Side-chain swaps in an antibody Fv against a bacterial RNA-binding protein

The target, an RNA-binding protein from Pseudomonadota: MAELWIGNVADDVTDEEIKEFLIRYGFPAFDEIQRVPGAGSRPAVLLTFNNVEPHSLRSLEGRVHNLFWKNRTINVNVVPPREEE

The starting Fv, numbered sequentially along each chain: VH: QVQLVESGGGVVRPGRSLRLSCAASGFTFSDYDMNWVRQAPGKGLEWVAYIRYDSSRIYYRDSVKGRFTISRDDSKNTLYLQMNSLRTEDTAVYYCARYFARKGGPYFFGGGMGVWGLGTTVTVSS VL: DIVMTQSPLSLSVTPGEPASISCRSSQSLLDSKGDPYLDWYLQKPGHSPQLLIYLNKIQLSGVPDRFSGSGSGTEYTLKISRVEAEDVGVYYCMQIQRKSVTFGQGTKLEIK

Computed backbone of the complex, before any changes:
Amino acid sequence: MAELWIGNVADDVTDEEIKEFLIRYGFPAFDEIQRVPGAGSRPAVLLTFNNVEPHSLRSLEGRVHNLFWKNRTINVNVVPPREEE
Amino acid sequence: QVQLVESGGGVVRPGRSLRLSCAASGFTFSDYDMNWVRQAPGKGLEWVAYIRYDSSRIYYRDSVKGRFTISRDDSKNTLYLQMNSLRTEDTAVYYCARYFARKGGPYFFGGGMGVWGLGTTVTVSS
Amino acid sequence: DIVMTQSPLSLSVTPGEPASISCRSSQSLLDSKGDPYLDWYLQKPGHSPQLLIYLNKIQLSGVPDRFSGSGSGTEYTLKISRVEAEDVGVYYCMQIQRKSVTFGQGTKLEIK
């Protein structure tokens, strides 16, 4: 399981638009999405990819990090997994 | 609209007990890890306790182990801190704090405290 | 327990100038995959704390672009590229690598 953070995605950008965008850049389809409101600025999304290893997304991160998309420069980071005990 | 409201603070003598409550609204409480963090007057932040969204993991700072109990009641959307055997060094503003996102993986603890209440004041003095 | 040490403890900055706040840990905060388990918080005067940066690299929603985290291992830095009046407050680093959570002692940022 892997998680991807996309910062500065406007609230009115749809889940499907985000999915299609990432697929265009070589990402698998995400399985879950959480909206993180921006308190008037820089809203974000947290994406969950089941059956995907975090390292496989790290090579794709650079394709979209700091990209200008939907009138904003987005920040894309693979969220490090929490270690198991 | 996401909101955390602490209550139950007060002035008590050393050795007494208090129970703090944190009422949650605007989100699905049962999906989120919760923390208590305190701040003594004029001092820095000090983490107190953590409880996982399903209560399967609970951690305490060493100085409160055996005296404080964190718990949650998901049916009431409320986080609790039972504080027993209070000491003067427990004097602080107590904040409840929520992880910024709902659970997404098999294991989380502490950190990522993206939503905070306004705090409730506990004063322990003789 | 992991001891977290911040420097400086107080900082006066002219608006528009950069600022840096350092945080040192007594043990590495990296996990087995090299990811840093350290958060940054700001407490503005009279307010509750707010999370700025998660795991030293993920800038939270509503946080201006001028904030960034750098560093690795036992040494980390919060950078503010251009300080504004709204940035006044106390900054805390916080480690989450072990089964306990430890804040640094705080760095007070003021405007000159």

Every structure and binding outcome here is a computed prediction, not a measurement.

1. Does the light-chain p.Ile58Asn mutant bind worse than the reference (the best design so far, here the starting Fv)? Prediction: Yes, it binds far worse. Ile58, in CDR-L2, rests against target Trp5 and Asn77, both on strands. With Asn in its place, the complex cannot be modelled reliably. The likely cause is that a polar amide makes a poor substitute for a branched hydrocarbon beside the tryptophan ring.

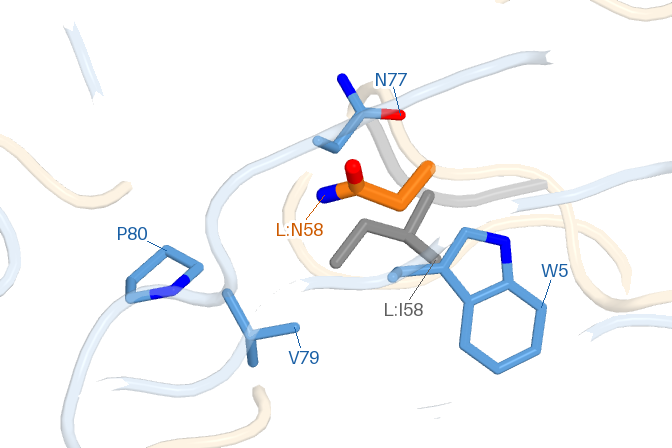
Light-chain p.Ile58Asn is laid onto the reference pose, with the old side chain gray, the new one orange, and target Trp5, Asn77, Val79 and Pro80 blue. Only one of the repeated predictions is pictured each time, with dashes for its possible hydrogen bonds; the text counts only contacts that most of the models share.

2. Would replacing the reference with the light-chain p.Leu55Asp mutant improve our hit? Prediction: No, a large setback. Leu55, also in CDR-L2, lies against target Pro80, and the mutant has no dependable pose. A proline ring offers nothing to offset a charge, so burying a carboxylate there is probably costly.

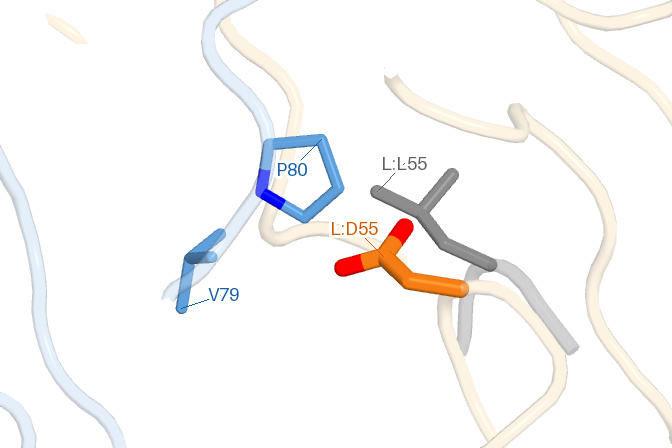
Light-chain p.Leu55Asp is overlaid on the reference pose beside target Val79 and Pro80.

3. What is the expected affinity change for light-chain p.Tyr37Leu? Prediction: None to speak of. Tyr37, in CDR-L1, hydrogen-bonds to the backbone of target Pro81 and leans on target Arg82. Leu makes no lasting contact, while light-chain Ser61 gains a hydrogen bond to the backbone of target Ala44. Either the tyrosine contributes little or the new bond compensates. The reference keeps Tyr.

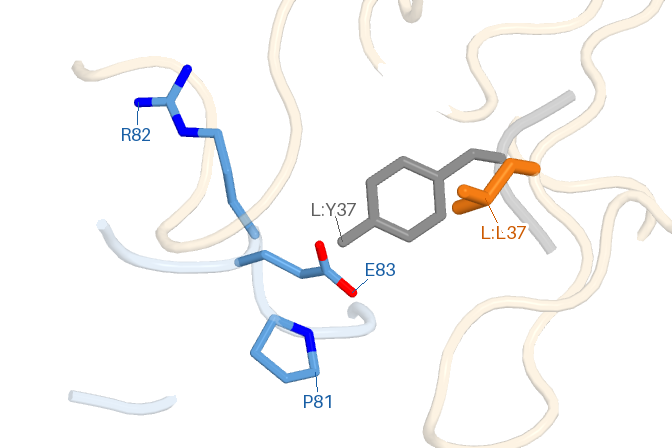
Light-chain p.Tyr37Leu is shown with target Pro81, Arg82 and Glu83.

4. What is the verdict on heavy-chain p.Ala101Thr: tighter, looser or the same binding? Prediction: About the same. Ala101, in CDR-H3, only grazes target Gln34 and Leu46, and the larger Thr settles against Leu46. Hydrogen bonds appear elsewhere, including from heavy-chain Tyr32 to target Gln34, but those from heavy-chain Arg102 to Gln34 and from light-chain Tyr37 to target Pro81 disappear. The changes seem to cancel, and the swap is not kept.

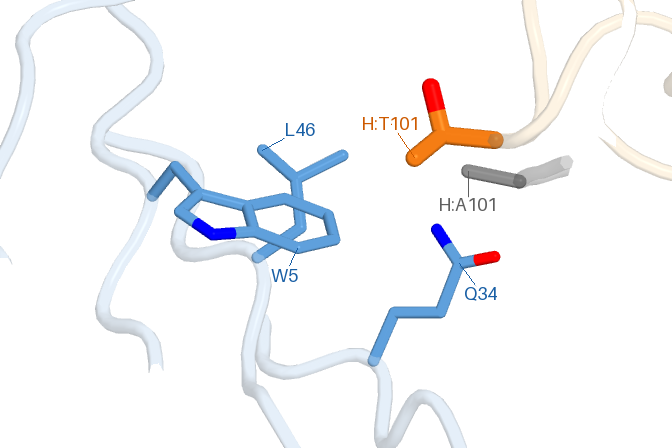
Heavy-chain p.Ala101Thr appears with target Trp5, Gln34 and Leu46.

5. What is the net effect of altering the reference by light-chain p.Ser61Lys? Prediction: A large net loss in binding. Ser61, in CDR-L2, hydrogen-bonds to the backbone of target Val36. The mutant cannot be placed on the target with confidence. A long, charged side chain plausibly does not fit where a small one approaches the target's main chain so closely.

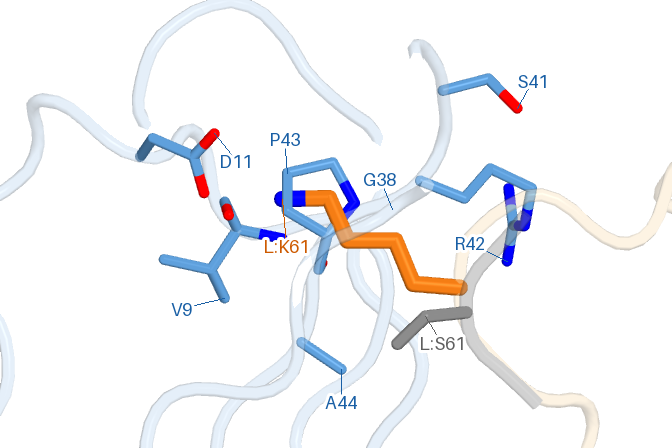
Light-chain p.Ser61Lys is laid onto the reference pose among target residues including Gly38, Ser41, Arg42, Pro43 and Ala44.

6. Is the Fv a worse binder than the reference after light-chain p.Leu60Phe? Prediction: No, it binds far better. Leu60, in CDR-L2, hardly reaches target Trp5, whereas Phe packs against both Trp5 and target Val36. The aromatic ring appears to cover a nonpolar patch that Leu leaves partly open. Hydrogen bonds also form from heavy-chain Tyr99 to target Arg82 and from light-chain Ser61 to the backbone of target Ala44. This mutant becomes the reference.

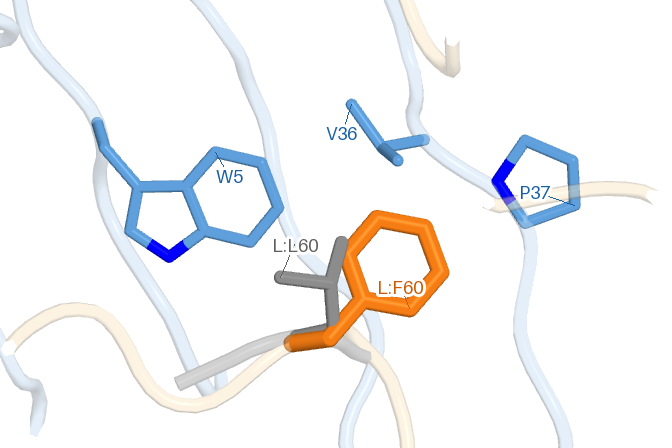
Light-chain p.Leu60Phe is shown with target Trp5, Val36 and Pro37.

7. Would trading the reference for the heavy-chain p.Gly105Ser mutant improve our hit? Prediction: No, a setback. Gly and Ser alike only brush target Arg82 from CDR-H3. Neighbouring heavy-chain Pro106 loses its packing against Arg82, while light-chain Asp31 comes to rest on target Glu83. Glycine may allow a loop shape that serine disfavors, though the contacts do not settle this.

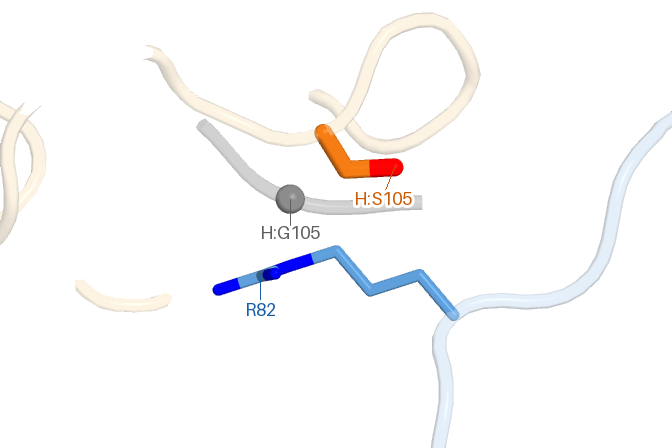
Heavy-chain p.Gly105Ser is drawn beside target Arg82.

8. How is affinity expected to change with heavy-chain p.Phe100Asp? Prediction: A large decrease. In the reference, this CDR-H3 ring covers target Trp5 and Val36, the patch that light-chain Phe60 also meets. No trustworthy pose emerges with Asp, presumably because the swap both removes a broad packing surface and sets a charge against nonpolar side chains.

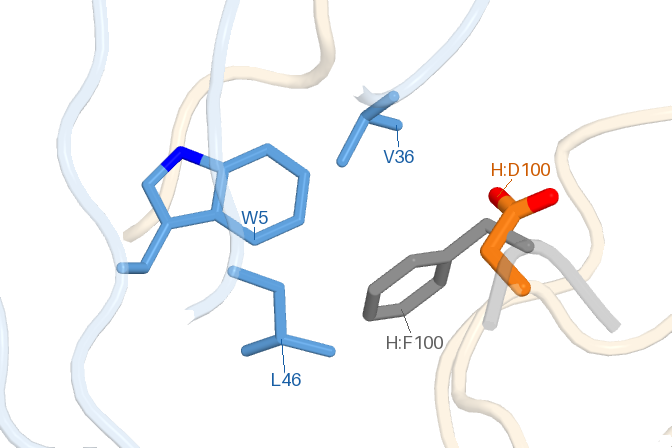
Heavy-chain p.Phe100Asp appears with target Trp5, Val36 and Leu46.

9. Is binding tighter, looser or the same with heavy-chain p.Phe109Trp? Prediction: Much the same. Phe109, in CDR-H3, has no consistent contact with the target, and Trp merely skims target Arg82. Packing against Arg82 passes from heavy-chain Pro106 to heavy-chain Tyr107, apparently an even exchange. The reference is unchanged.

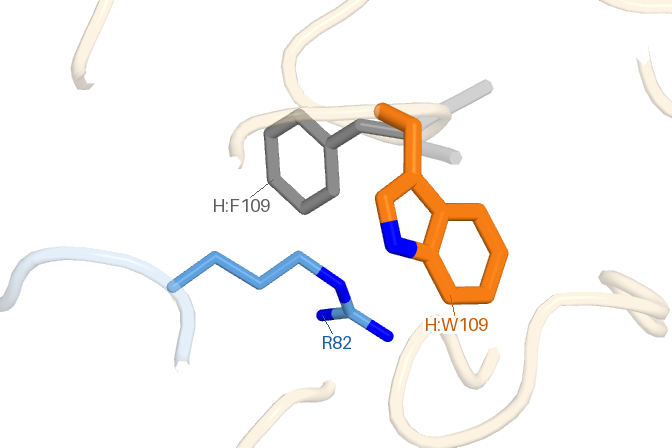
Heavy-chain p.Phe109Trp is shown near target Arg82.

10. What net effect does heavy-chain p.Arg102Gln have on binding? Prediction: A net loss. Arg102, in CDR-H3, forms a salt bridge with target Glu32, packs against target Gln34 and hydrogen-bonds to it through its own backbone. Gln preserves the Gln34 contacts but, being neutral, gives up the salt bridge. That probably explains the loss, although heavy-chain Tyr99 and Pro106 also lose contacts with target Arg82.

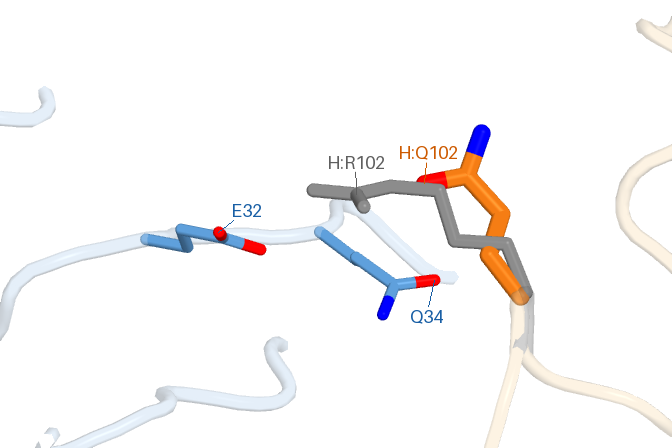
Heavy-chain p.Arg102Gln is drawn with target Glu32 and Gln34.

11. Would the light-chain p.Ser61Asn mutant be an improvement on the reference? Prediction: No, a setback for binding. Ser61 now hydrogen-bonds to the target backbone at Val36, Arg42 and Ala44. Asn retains only the Val36 bond and lies against target Pro37, Gly38 and Pro43. Heavy-chain contacts around target Arg82 also rearrange. Taken with the Lys mutant, this suggests that the target loop suits a small hydroxyl better than a longer polar group.

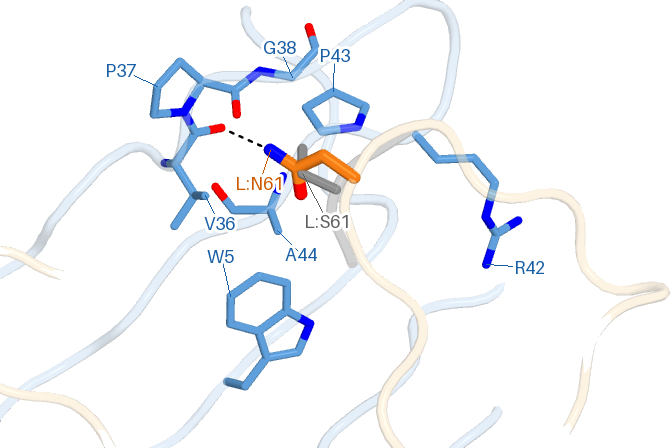
Light-chain p.Ser61Asn appears among target residues including Val36, Pro37, Gly38, Arg42, Pro43 and Ala44.

12. What affinity change is expected for light-chain p.Ser32Tyr? Prediction: A large decrease. Ser32, in CDR-L1, hydrogen-bonds to target Glu83. Tyr loses that bond and only glances off target Val78, and the Fv shifts on the target. Heavy-chain Tyr99 and Pro106 lose contacts with target Arg82, and a new salt bridge from light-chain Lys99 to target Glu85 does not make up the difference. The ring may be too bulky for the original arrangement.

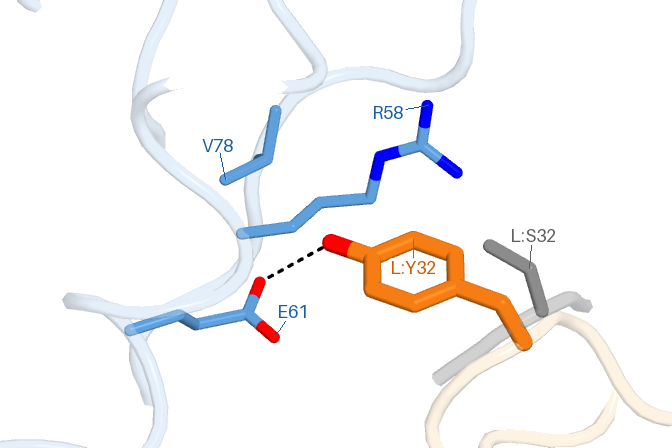
Light-chain p.Ser32Tyr is shown with target Arg58, Glu61 and Val78, the earlier binder laid onto the mutant's pose.

13. Does light-chain p.Lys33Ile leave binding tighter, looser or the same? Prediction: Much looser. Lys33, in CDR-L1, makes no persistent contact with the target, yet the mutant yields no reliable complex. The contacts do not explain this. An effect on loop shape, or on attraction to the target's acidic tail, is only a guess.

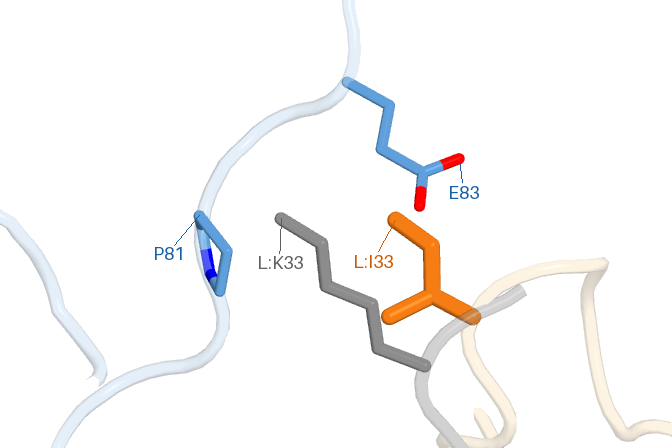
Light-chain p.Lys33Ile is overlaid on the reference pose near target Pro81 and Glu83.

14. What is the net effect when the reference takes on heavy-chain p.Phe109Pro? Prediction: A net gain in binding. Neither residue steadily touches the target, so the effect looks indirect. Heavy-chain Asp33 gains a salt bridge with target Arg82, and heavy-chain Pro106 moves from Arg82 to target Val79. Against that, heavy-chain Arg52 nears the like-charged Arg82, and heavy-chain Tyr99 and light-chain Ser61 lose hydrogen bonds. Unlike Phe or Trp, proline restricts the backbone, which may hold CDR-H3 in a useful shape. This mutant becomes the reference.

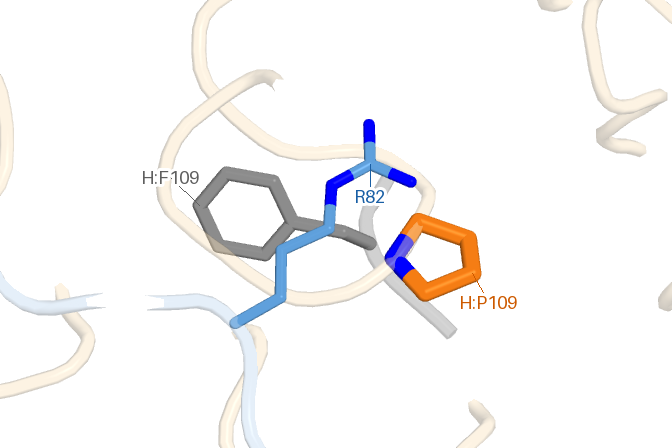
Heavy-chain p.Phe109Pro is drawn with target Arg82.

15. Does the Fv bind worse than the reference after heavy-chain p.Gly104Arg? Prediction: No, it binds better. Gly104, in CDR-H3, scarcely meets target Glu3. Arg extends along target Met1 and Thr48, hydrogen-bonds to Thr48 and forms a salt bridge with target Glu32. Its length and charge seem well matched to this acidic region. Among other changes, light-chain Arg98 gains a salt bridge with target Glu83, and light-chain Asp31 no longer sits close to that like charge. The swap is carried forward.

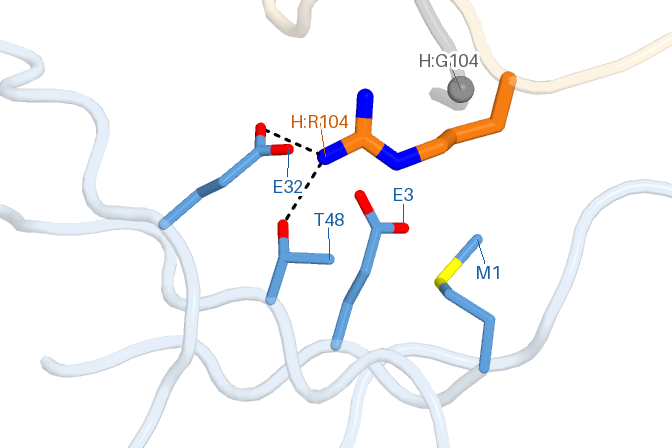
Heavy-chain p.Gly104Arg appears with target Met1, Glu3, Glu32 and Thr48.

16. Would exchanging the reference for the light-chain p.Leu55Trp mutant improve our hit? Prediction: No, it is a lateral change. Trp rests on target Pro80 just as Leu does. Considered alongside the Asp mutant, this implies that the position needs nonpolar surface but gains nothing from extra size. Leu stays.

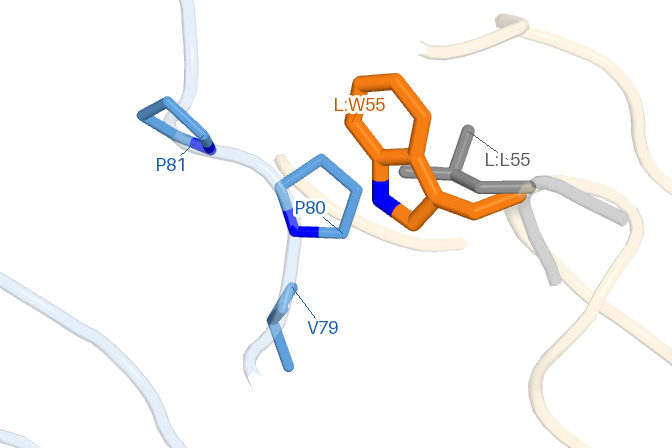
Light-chain p.Leu55Trp is shown with target Val79, Pro80 and Pro81.

The best design overall combines light-chain p.Leu60Phe with heavy-chain p.Gly104Arg/p.Phe109Pro. It is predicted to bind far better than the starting Fv, and its interface is modelled with confidence.

Its sequence: VH: QVQLVESGGGVVRPGRSLRLSCAASGFTFSDYDMNWVRQAPGKGLEWVAYIRYDSSRIYYRDSVKGRFTISRDDSKNTLYLQMNSLRTEDTAVYYCARYFARKRGPYFPGGGMGVWGLGTTVTVSS VL: DIVMTQSPLSLSVTPGEPASISCRSSQSLLDSKGDPYLDWYLQKPGHSPQLLIYLNKIQFSGVPDRFSGSGSGTEYTLKISRVEAEDVGVYYCMQIQRKSVTFGQGTKLEIK

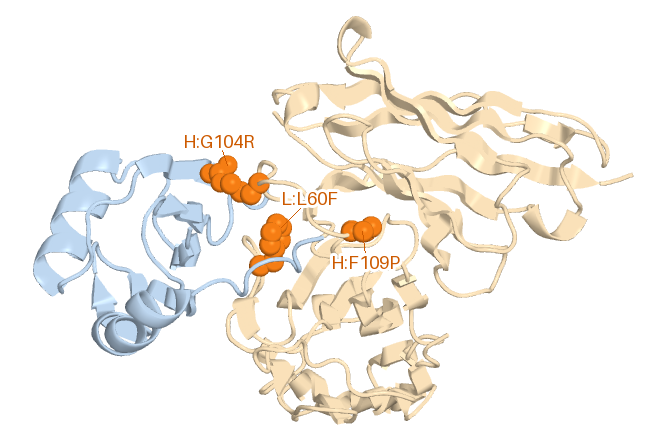
The whole final complex is shown with the target pale blue, the binder pale orange, and the side chains that differ from the start as orange spheres.

What does this target want from a binder? The predictions favor, above all, nonpolar cover for target Trp5 and its neighbours Val36 and Asn77, supplied by aromatic rings at heavy-chain 100 and light-chain 60 and by Ile at light-chain 58. Target Pro80 likewise suits a nonpolar partner at light-chain 55, where Leu and Trp serve about equally.

Around this core, the predictions favor Arg at heavy-chain 102 and 104, both pairing with target Glu32. They prefer a small Ser at light-chain 61, beside the target loop that follows Val36, and at light-chain 32, near the acidic tail. They also favor heavy-chain Gly105 and Pro109 and light-chain Lys33, although these had little or no direct contact when tested. Contact alone is an imperfect guide, since light-chain Tyr37 touches the target yet can give way to Leu with little predicted change.

The swaps to avoid, on these predictions, are those that put small polar or acidic groups into the nonpolar core, enlarge either serine, or remove the positive charge at heavy-chain 102 or light-chain 33.